Changing a minibinder against a hemerythrin-like protein

The target is a hemerythrin-like metal-binding domain-containing protein from Gammaproteobacteria.

Target sequence: MPLMDWSDAYQLGLPLMDDTHQEFVALVNKTHDANNADFKVLFTELLTHTQAHFDKENQLMVATKFPALGEHQAEHQRVINELKQFKQRVDKGMISFGRAYIKDRLPEWFALHTKTMDSALAVHLQRVNYSA

Starting minibinder sequence: MSFEELLRMVPPPAREIVEKAYSQAKDYFEKNSDDDDEELEEAAASILPKFSPDLKNGSLGLTYAERDAAIAVLFYLINALLEEFEDDDDDDQ

Backbone model:
Amino acid sequence: MPLMDWSDAYQLGLPLMDDTHQEFVALVNKTHDANNADFKVLFTELLTHTQAHFDKENQLMVATKFPALGEHQAEHQRVINELKQFKQRVDKGMISFGRAYIKDRLPEWFALHTKTMDSALAVHLQRVNYSA
Amino acid sequence: MSFEELLRMVPPPAREIVEKAYSQAKDYFEKNSDDDDEELEEAAASILPKFSPDLKNGSLGLTYAERDAAIAVLFYLINALLEEFEDDDDDDQ
């Protein structure tokens, strides 16, 4: 059974966001299931993918003058800082706490963030007729 | 942020759970301060699953945002405690 099941509840109706979110879910599942040797590589891929995803969303928020930009960017930065802290440990071969983070923290955060903050952004982008 | 400021961010129904997890980790690290960094990290990782299900328990009546905040504080406090007890590998002069 995968750690995270992609479901229609995560769909925002914007392929730009939905495709990247599906990639995030798949990568989290792959990282969770990885053996110790592969975990280090996959955790780095997860951080890189997540940073790139957040950068694109931050650019959209700036370009469209999203009213809740500050709160959304702050949440993105908090998660990136968490992933960077665990990457430092993973780079040293200490992966146990990073595994706990992947299992117990990150899926809960993704579900909440997608349903609240990303949903608000998606509604905003549709209201301003954004087409990427 | 101080421990008190962080704990105040935790919704009241979840504070006891977060405090218990922190206290258990702190007691372990104080009693095992000679363990190497990998052993301390494994202990921290083993403590989290003892308490994270309680935070996710619907009987607490937490909103999703409140549960997320409680889990975030739990991870932050345990990580900060772990870092307090770990050796500084780059401080070897």
């Amino acid at each position: 059974m995968p750690l995270m099941d992609w479901s229609d509840a995560y769909q925002l109706g914007l392929p730009l966001m939905d495709d990247t979110h599906q990639e995030f879910v798949a990568l989290v599942n792959k990282t969770h299931d990885a053996n110790n040797a592969d975990f280090k590589v996959l955790f780095t891929e997860l951080l890189t993918h997540t940073q790139a995803h957040f950068d694109k969303e931050n650019q959209l928020m700036v370009a469209t003058k999203f009213p809740a930009l500050g709160e959304h960017q702050a949440e993105h930065q908090r998660v990136i800082n968490e992933l960077k802290q665990f990457k430092q440990r993973v780079d040293k071969g200490m992966i146990s706490f990073g595994r706990a983070y992947i299992k117990d923290r990150l899926p809960e955060w993704f579900a909440l963030h997608t349903k609240t903050m990303d949903s608000a952004l998606a509604v905003h982008l549709q209201r301003v007729n954004y087409s990427a | 942020m101080s421990f008190e400021e962080l704990l105040r961010m935790v919704p009241p129904p979840a504070r006891e759970i977060v405090e218990k997890a922190y206290s258990q980790a702190k007691d372990y690290f104080e009693k095992n301060s000679d363990d190497d960094d990998e052993e301390l990290e494994e202990a921290a990782a083993s403590i989290l699953p003892k308490f994270s299900p309680d935070l996710k328990n619907g009987s607490l009546g937490l909103t999703y945002a409140e549960r997320d905040a409680a889990i975030a504080v739990l991870f932050y406090l345990i990580n900060a405690l772990l870092e307090e007890f770990e050796d500084d590998d780059d401080d070897d002069q």

All structures and effects on binding described here come from computation, not experiment.

Trial 1 makes the change p.Glu41Trp, and the predicted verdict is strongly destabilizing for binding. In the starting design, our initial reference, Glu41 in binder helix 3 forms a salt bridge with target Arg89, lies against Met94 and Phe97, and hydrogen-bonds to the backbone of Ile95 and Ser96. Tryptophan keeps only Met94, reaching instead toward Lys92 and Gly93. A bulky ring apparently cannot replace a carboxylate that serves both a positive charge and a backbone.

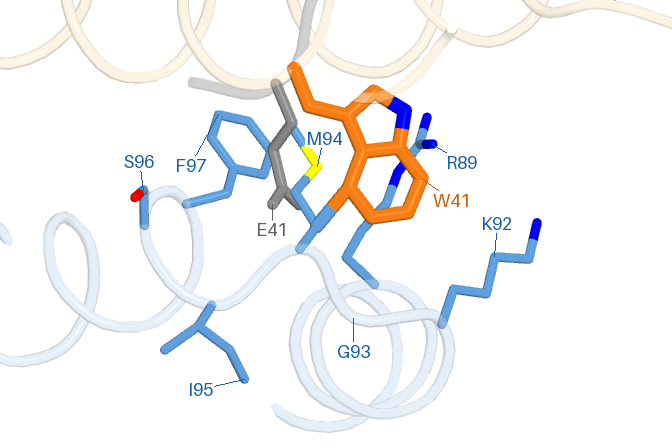
The p.Glu41Trp change near target Arg89 and Lys92 through Phe97, with the old side chain gray, the new one orange and target residues blue. Dashes in these pictures mark polar contacts in a single prediction; the text goes by what most predictions agree on, which may be fewer bonds.

Trial 2 tries p.Asn79Met; binding to the target rises, per the model. Asn79, in binder helix 4, touches only target Phe97, whereas methionine also reaches Gln85, Phe86 and Arg89. A longer, flexible, nonpolar side chain plausibly fills the space by the two aromatic rings, outweighing losses elsewhere such as the salt bridge from binder Asp68 to target Arg78. This variant becomes the reference.

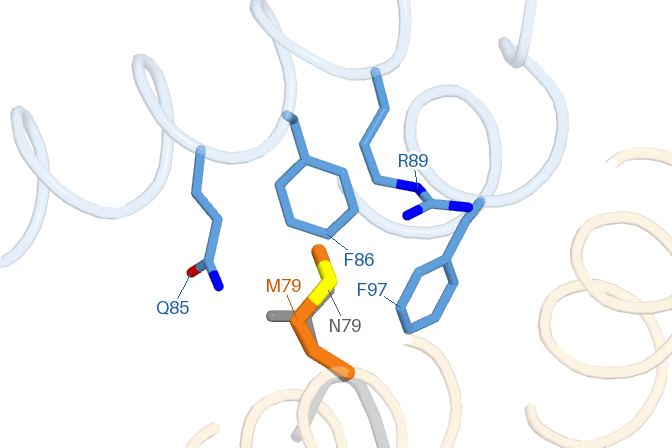
The p.Asn79Met change with target Gln85, Phe86, Arg89 and Phe97.

In trial 3, the p.Ala45Glu variant is predicted to bind far worse. Both residues touch target Ser96 from helix 3, but with glutamate present, binder Glu41 loses its backbone hydrogen bonds to Ser96 and Phe97 and its packing against Phe97. A larger, like-charged neighbor one turn away probably unseats it.

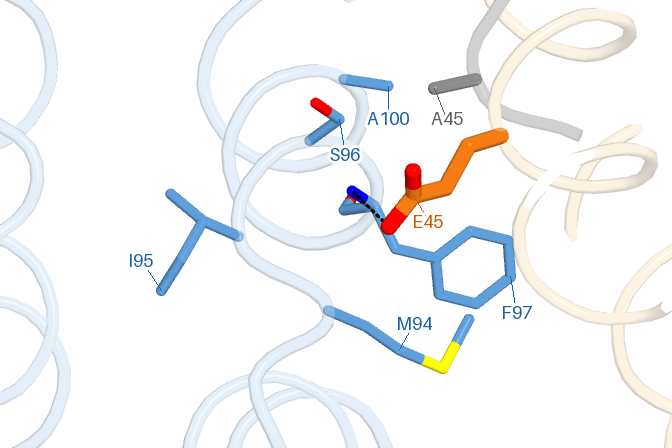
The p.Ala45Glu change with target Met94, Ile95, Ser96, Phe97 and Ala100.

With p.Glu38Arg in place in trial 4, the target is engaged about as well as by the reference, according to the model. Glu38 in helix 3 only grazes target Met94, and arginine merely brushes Lys92, Gly93 and Met94. Reversing a charge seems to matter little at this fringe, and Glu38 stays.

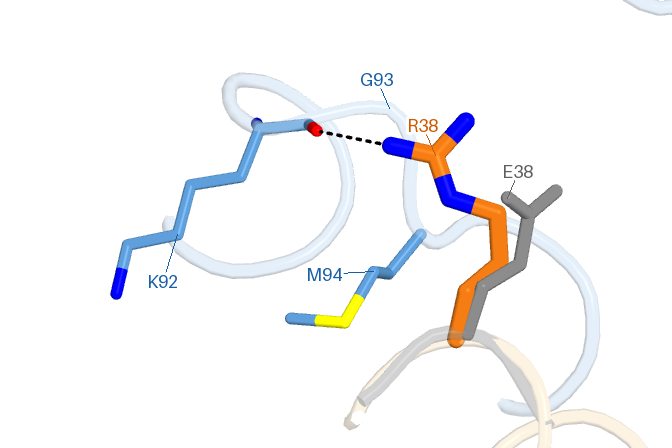
The p.Glu38Arg change with target Lys92, Gly93 and Met94.

Trial 5 introduces p.Tyr64Val, and the computed verdict is neutral for binding. Tyr64 in helix 4 makes glancing contact with target Leu112, and valine settles more firmly against it. The pairing is chemically reasonable but brings no evident gain, so tyrosine remains.

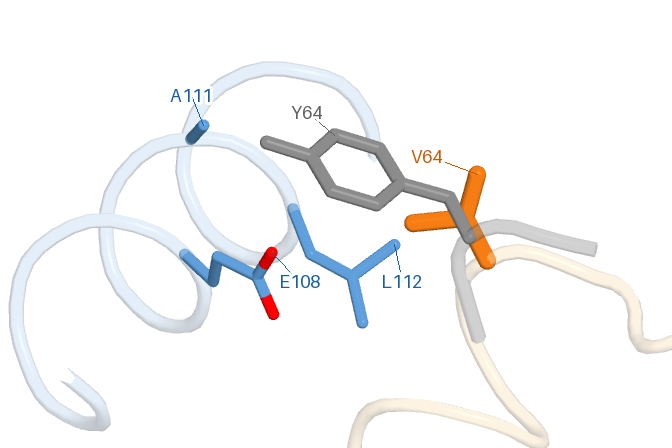
The p.Tyr64Val change with target Glu108, Ala111 and Leu112.

Trial 6 tries p.Leu60Ala; modelled binding holds steady. Neither side chain at this binder loop position keeps a lasting contact with the target, which probably explains the indifference, although binder Phe75 loses its contact with target Asp104. The reference is unchanged.

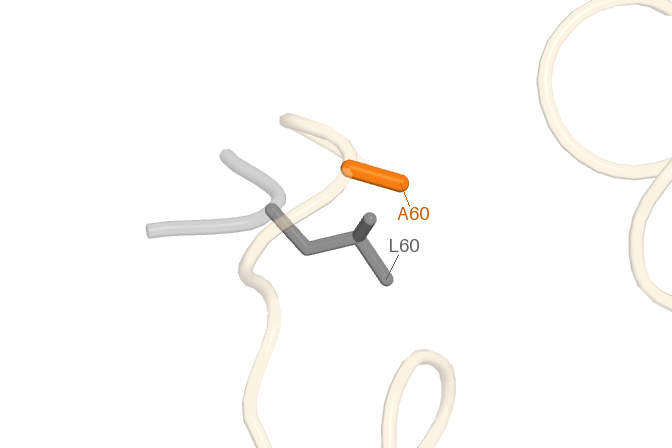
The p.Leu60Ala change, with no target residue near enough to draw.

In trial 7, the p.Glu41Asp variant is expected to bind better. Aspartate preserves the salt bridge to target Arg89, the contacts with Met94 and Phe97, and the backbone hydrogen bonds to Ser96 and Phe97, and it restores the bond to Ile95. Elsewhere, binder Glu42 meets Ser96, Lys56 bonds to the Asp104 backbone, and Asp68 regains Arg78. The same charge on a shorter arm seems to fit more closely, and this becomes the reference.

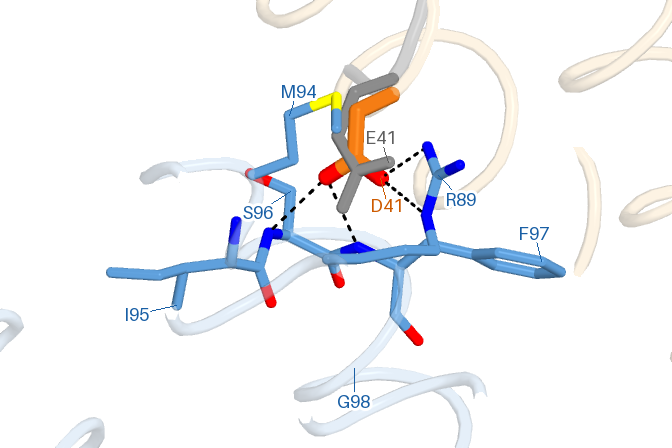
The p.Glu41Asp change with target Arg89 and Met94 through Gly98.

With p.Asp37Val and p.Met79Phe in place in trial 8, predicted engagement is worse than by the reference. Valine in helix 3 touches target Met94, as aspartate does, and phenylalanine meets the same Gln85, Phe86, Arg89 and Phe97 as methionine. The contacts do not explain the decline, and we cannot assign it to either change. Both are dropped.

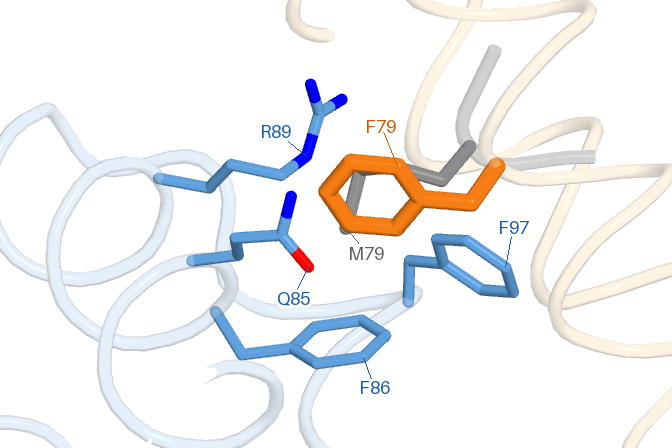
The p.Met79Phe change with target Gln85, Phe86, Arg89 and Phe97.

Trial 9 combines p.Asp68Val and p.Phe75Leu, both in helix 4, and the predicted verdict is neutral. Asp68 forms salt bridges with target Arg78 and Arg105 but sits near the like charge of Glu75. Valine gives up both attraction and repulsion, keeping Leu112 and adding Glu108. Leu75 retains target Phe97 and Tyr101 and gains Phe86, but lacks the ring's contacts with Ala100, Asp104 and Arg105. The changes may offset one another or may each matter little, and the reference stands.

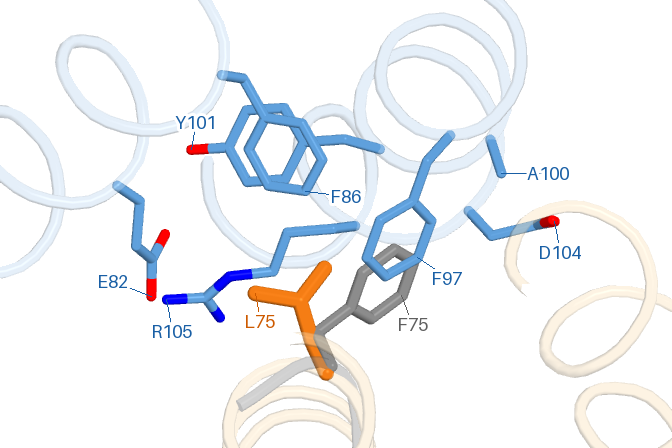
The p.Phe75Leu change with target Phe86, Phe97, Ala100, Tyr101, Asp104 and Arg105.

Trial 10 tries p.Asp41Asn with p.Glu86Ser; binding drops sharply, per the model. Binder Asp41 and Glu86, the latter in a loop, both form salt bridges with target Arg89, and their replacements offer it only hydrogen bonds. Asn41 also loses Phe97 and the backbone bonds along Ile95 to Phe97. Since asparagine is about the size of aspartate, the result suggests that the acidic groups matter here, though their shares cannot be separated.

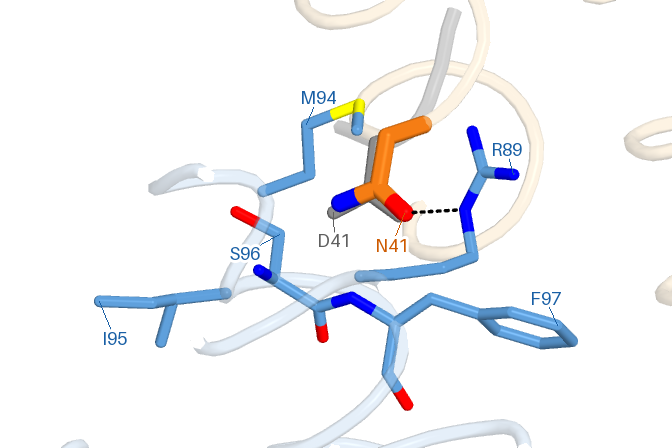
The p.Asp41Asn change with target Arg89 and Met94 through Phe97.

In trial 11, the p.Lys56Arg variant is predicted to bind about equally. Lys56 in helix 3 forms a salt bridge with target Asp104, hydrogen-bonds to its backbone and leans on Glu108. Arginine keeps the backbone bond but moves the salt bridge to Glu108, while binder Asp68 loses Arg78. Exchanging one acidic partner for another looks like an even trade, and the reference keeps lysine.

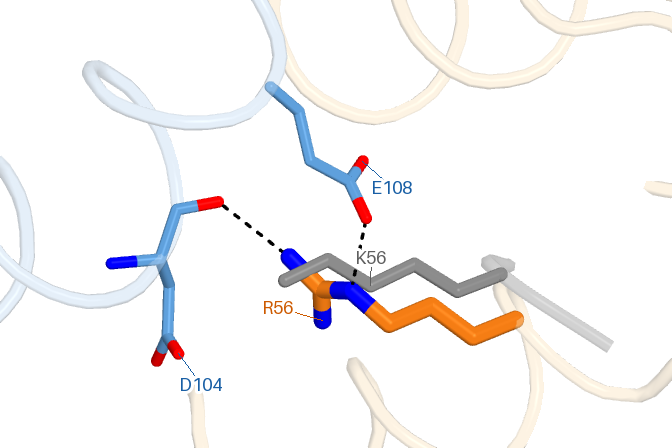
The p.Lys56Arg change with target Asp104 and Glu108.

With p.Asp41Lys and p.Glu42Tyr in place in trial 12, the target is engaged far worse in the prediction. The model cannot place this binder reliably, so there are no new contacts to read. Lysine would put a positive charge where Asp41 pairs with target Arg89, and tyrosine would add bulk where Glu42 touches Ser96. Repulsion would fit the earlier results at position 41, but tyrosine may contribute too.

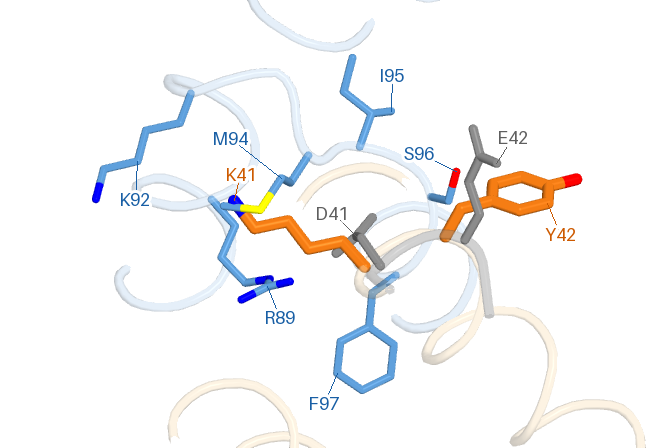
The p.Asp41Lys and p.Glu42Tyr changes laid onto the reference's pose, with target Arg89, Lys92 and Met94 through Phe97.

Trial 13 pairs p.Phe75Tyr with p.Met79Phe, and the computed verdict is neutral for binding. Tyr75 keeps target Phe97, Tyr101 and Arg105, gaining Phe86 while losing Ala100 and Asp104. Phe79 again has the same partners as methionine. Phenylalanine at 79 is therefore tolerated in this company, which cautions against blaming it alone for trial 8. Neither change is kept.

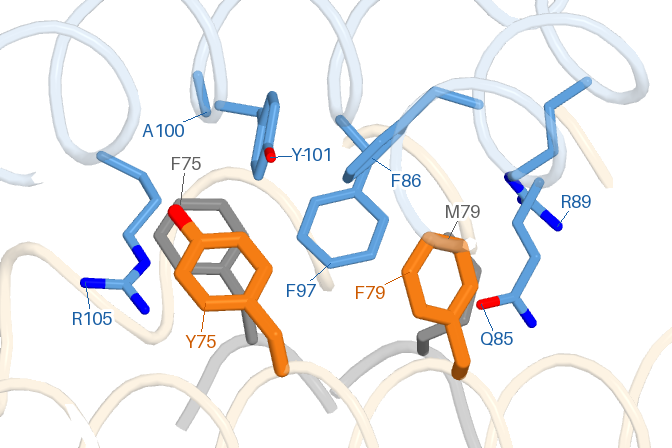
The p.Phe75Tyr and p.Met79Phe changes with target Gln85, Phe86, Arg89, Phe97, Tyr101 and Arg105.

Trial 14 tries p.Leu82Trp; modelled binding drops. Leu82 in helix 4 rests against target Arg89 and Phe97. Tryptophan keeps Arg89 but leaves Phe97 for Lys92 and Met94. Binder Asp41 gains contact with Ser96, yet loses its Arg89 salt bridge and its packing against Phe97. The large ring probably disturbs this neighboring site, and leucine stays.

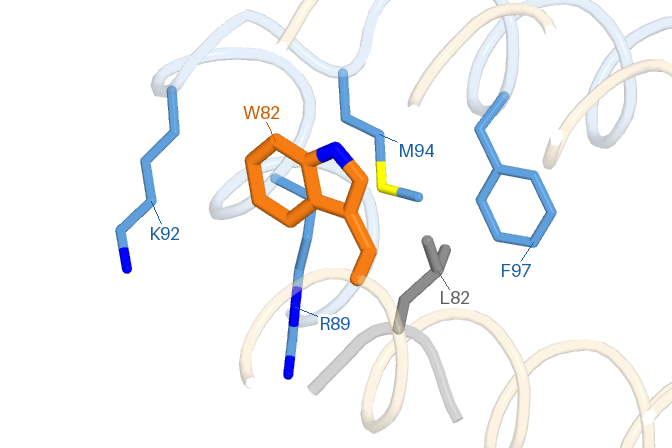
The p.Leu82Trp change with target Arg89, Lys92, Met94 and Phe97.

In trial 15, the variant with p.Leu48Val and p.Asp68Val is expected to bind better. Val48 in helix 3 keeps leucine's contact with target Phe97 and adds Asp104. Val68 again exchanges a mixed electrostatic setting for packing against Glu108 and Leu112. Binder Ser52 now hydrogen-bonds to Asp104 and Tyr64 to Glu108, although Asp41 and Lys56 each lose a backbone bond. The helices may be settling more favorably against the target, but neither change is tested alone. Both enter the reference.

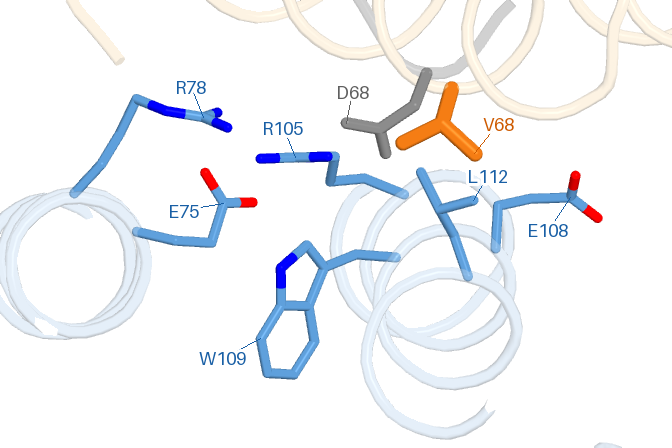
The p.Asp68Val change with target Glu75, Arg78, Arg105, Glu108, Trp109 and Leu112.

With p.Ser52Thr and p.Lys56Arg in place in trial 16, predicted engagement is better than by the reference. Threonine in helix 3 keeps serine's hydrogen bond to target Asp104 and adds packing, plausibly through its methyl group. Where lysine forms a salt bridge only with Asp104, arginine now bridges both Asp104 and Glu108 and bonds to the Asp104 backbone. Binder Val68 also reaches Trp109. Arginine alone is neutral in trial 11, so the gain may reflect threonine, the combination or the altered background. Both changes are kept.

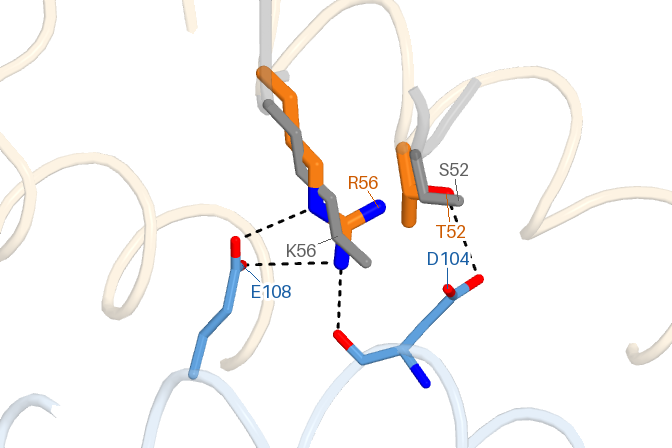
The p.Lys56Arg and p.Ser52Thr changes with target Asp104 and Glu108.

This design is the best overall, carrying p.Glu41Asp, p.Leu48Val, p.Ser52Thr, p.Lys56Arg, p.Asp68Val and p.Asn79Met. It is predicted to bind far better than the starting design, and its interface is modelled with confidence.

Final sequence: MSFEELLRMVPPPAREIVEKAYSQAKDYFEKNSDDDDEELDEAAASIVPKFTPDLRNGSLGLTYAERVAAIAVLFYLIMALLEEFEDDDDDDQ

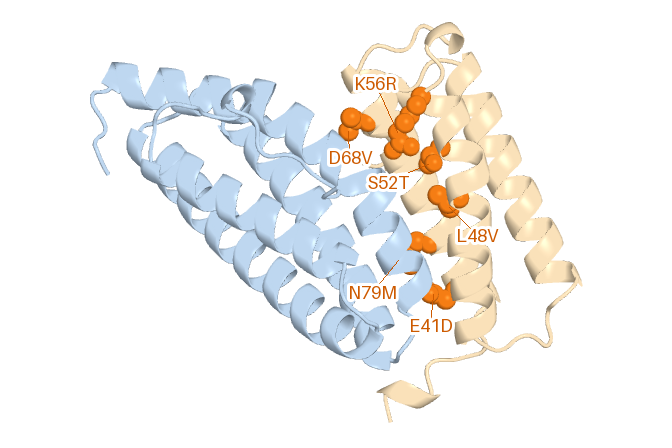
The whole final complex, with the target pale blue, the binder pale orange and side chains that differ from the start as orange spheres.

What does this target want from a binder? The predictions favor, first, a short acidic side chain at binder position 41, pairing with target Arg89 and accepting hydrogen bonds from the backbone around Ser96 and Phe97. Binder Glu86 gives Arg89 another acidic partner. Second, they favor nonpolar cover for target Phe97, supplied by binder Ala44, Val48, Phe75, Ile78, Met79 and Leu82, with the flexible methionine also reaching Phe86.

Third, the favored design answers target Asp104 and Glu108 with a hydroxyl at binder position 52 and positive charges at 56 and 67, while Val68 lies against target Trp109 and Leu112. The support for these choices, and for Val48, comes from combined changes or modelled contacts alone. Binder positions 38, 60 and 64 tolerate the substitutions tried.

The predictions argue against removing or reversing the negative charge facing target Arg89, and against crowding that site with tryptophan at binder position 41 or 82 or glutamate at 45. Every large predicted loss involves changing residue 41 or disturbing its contacts, so that is the site to protect first.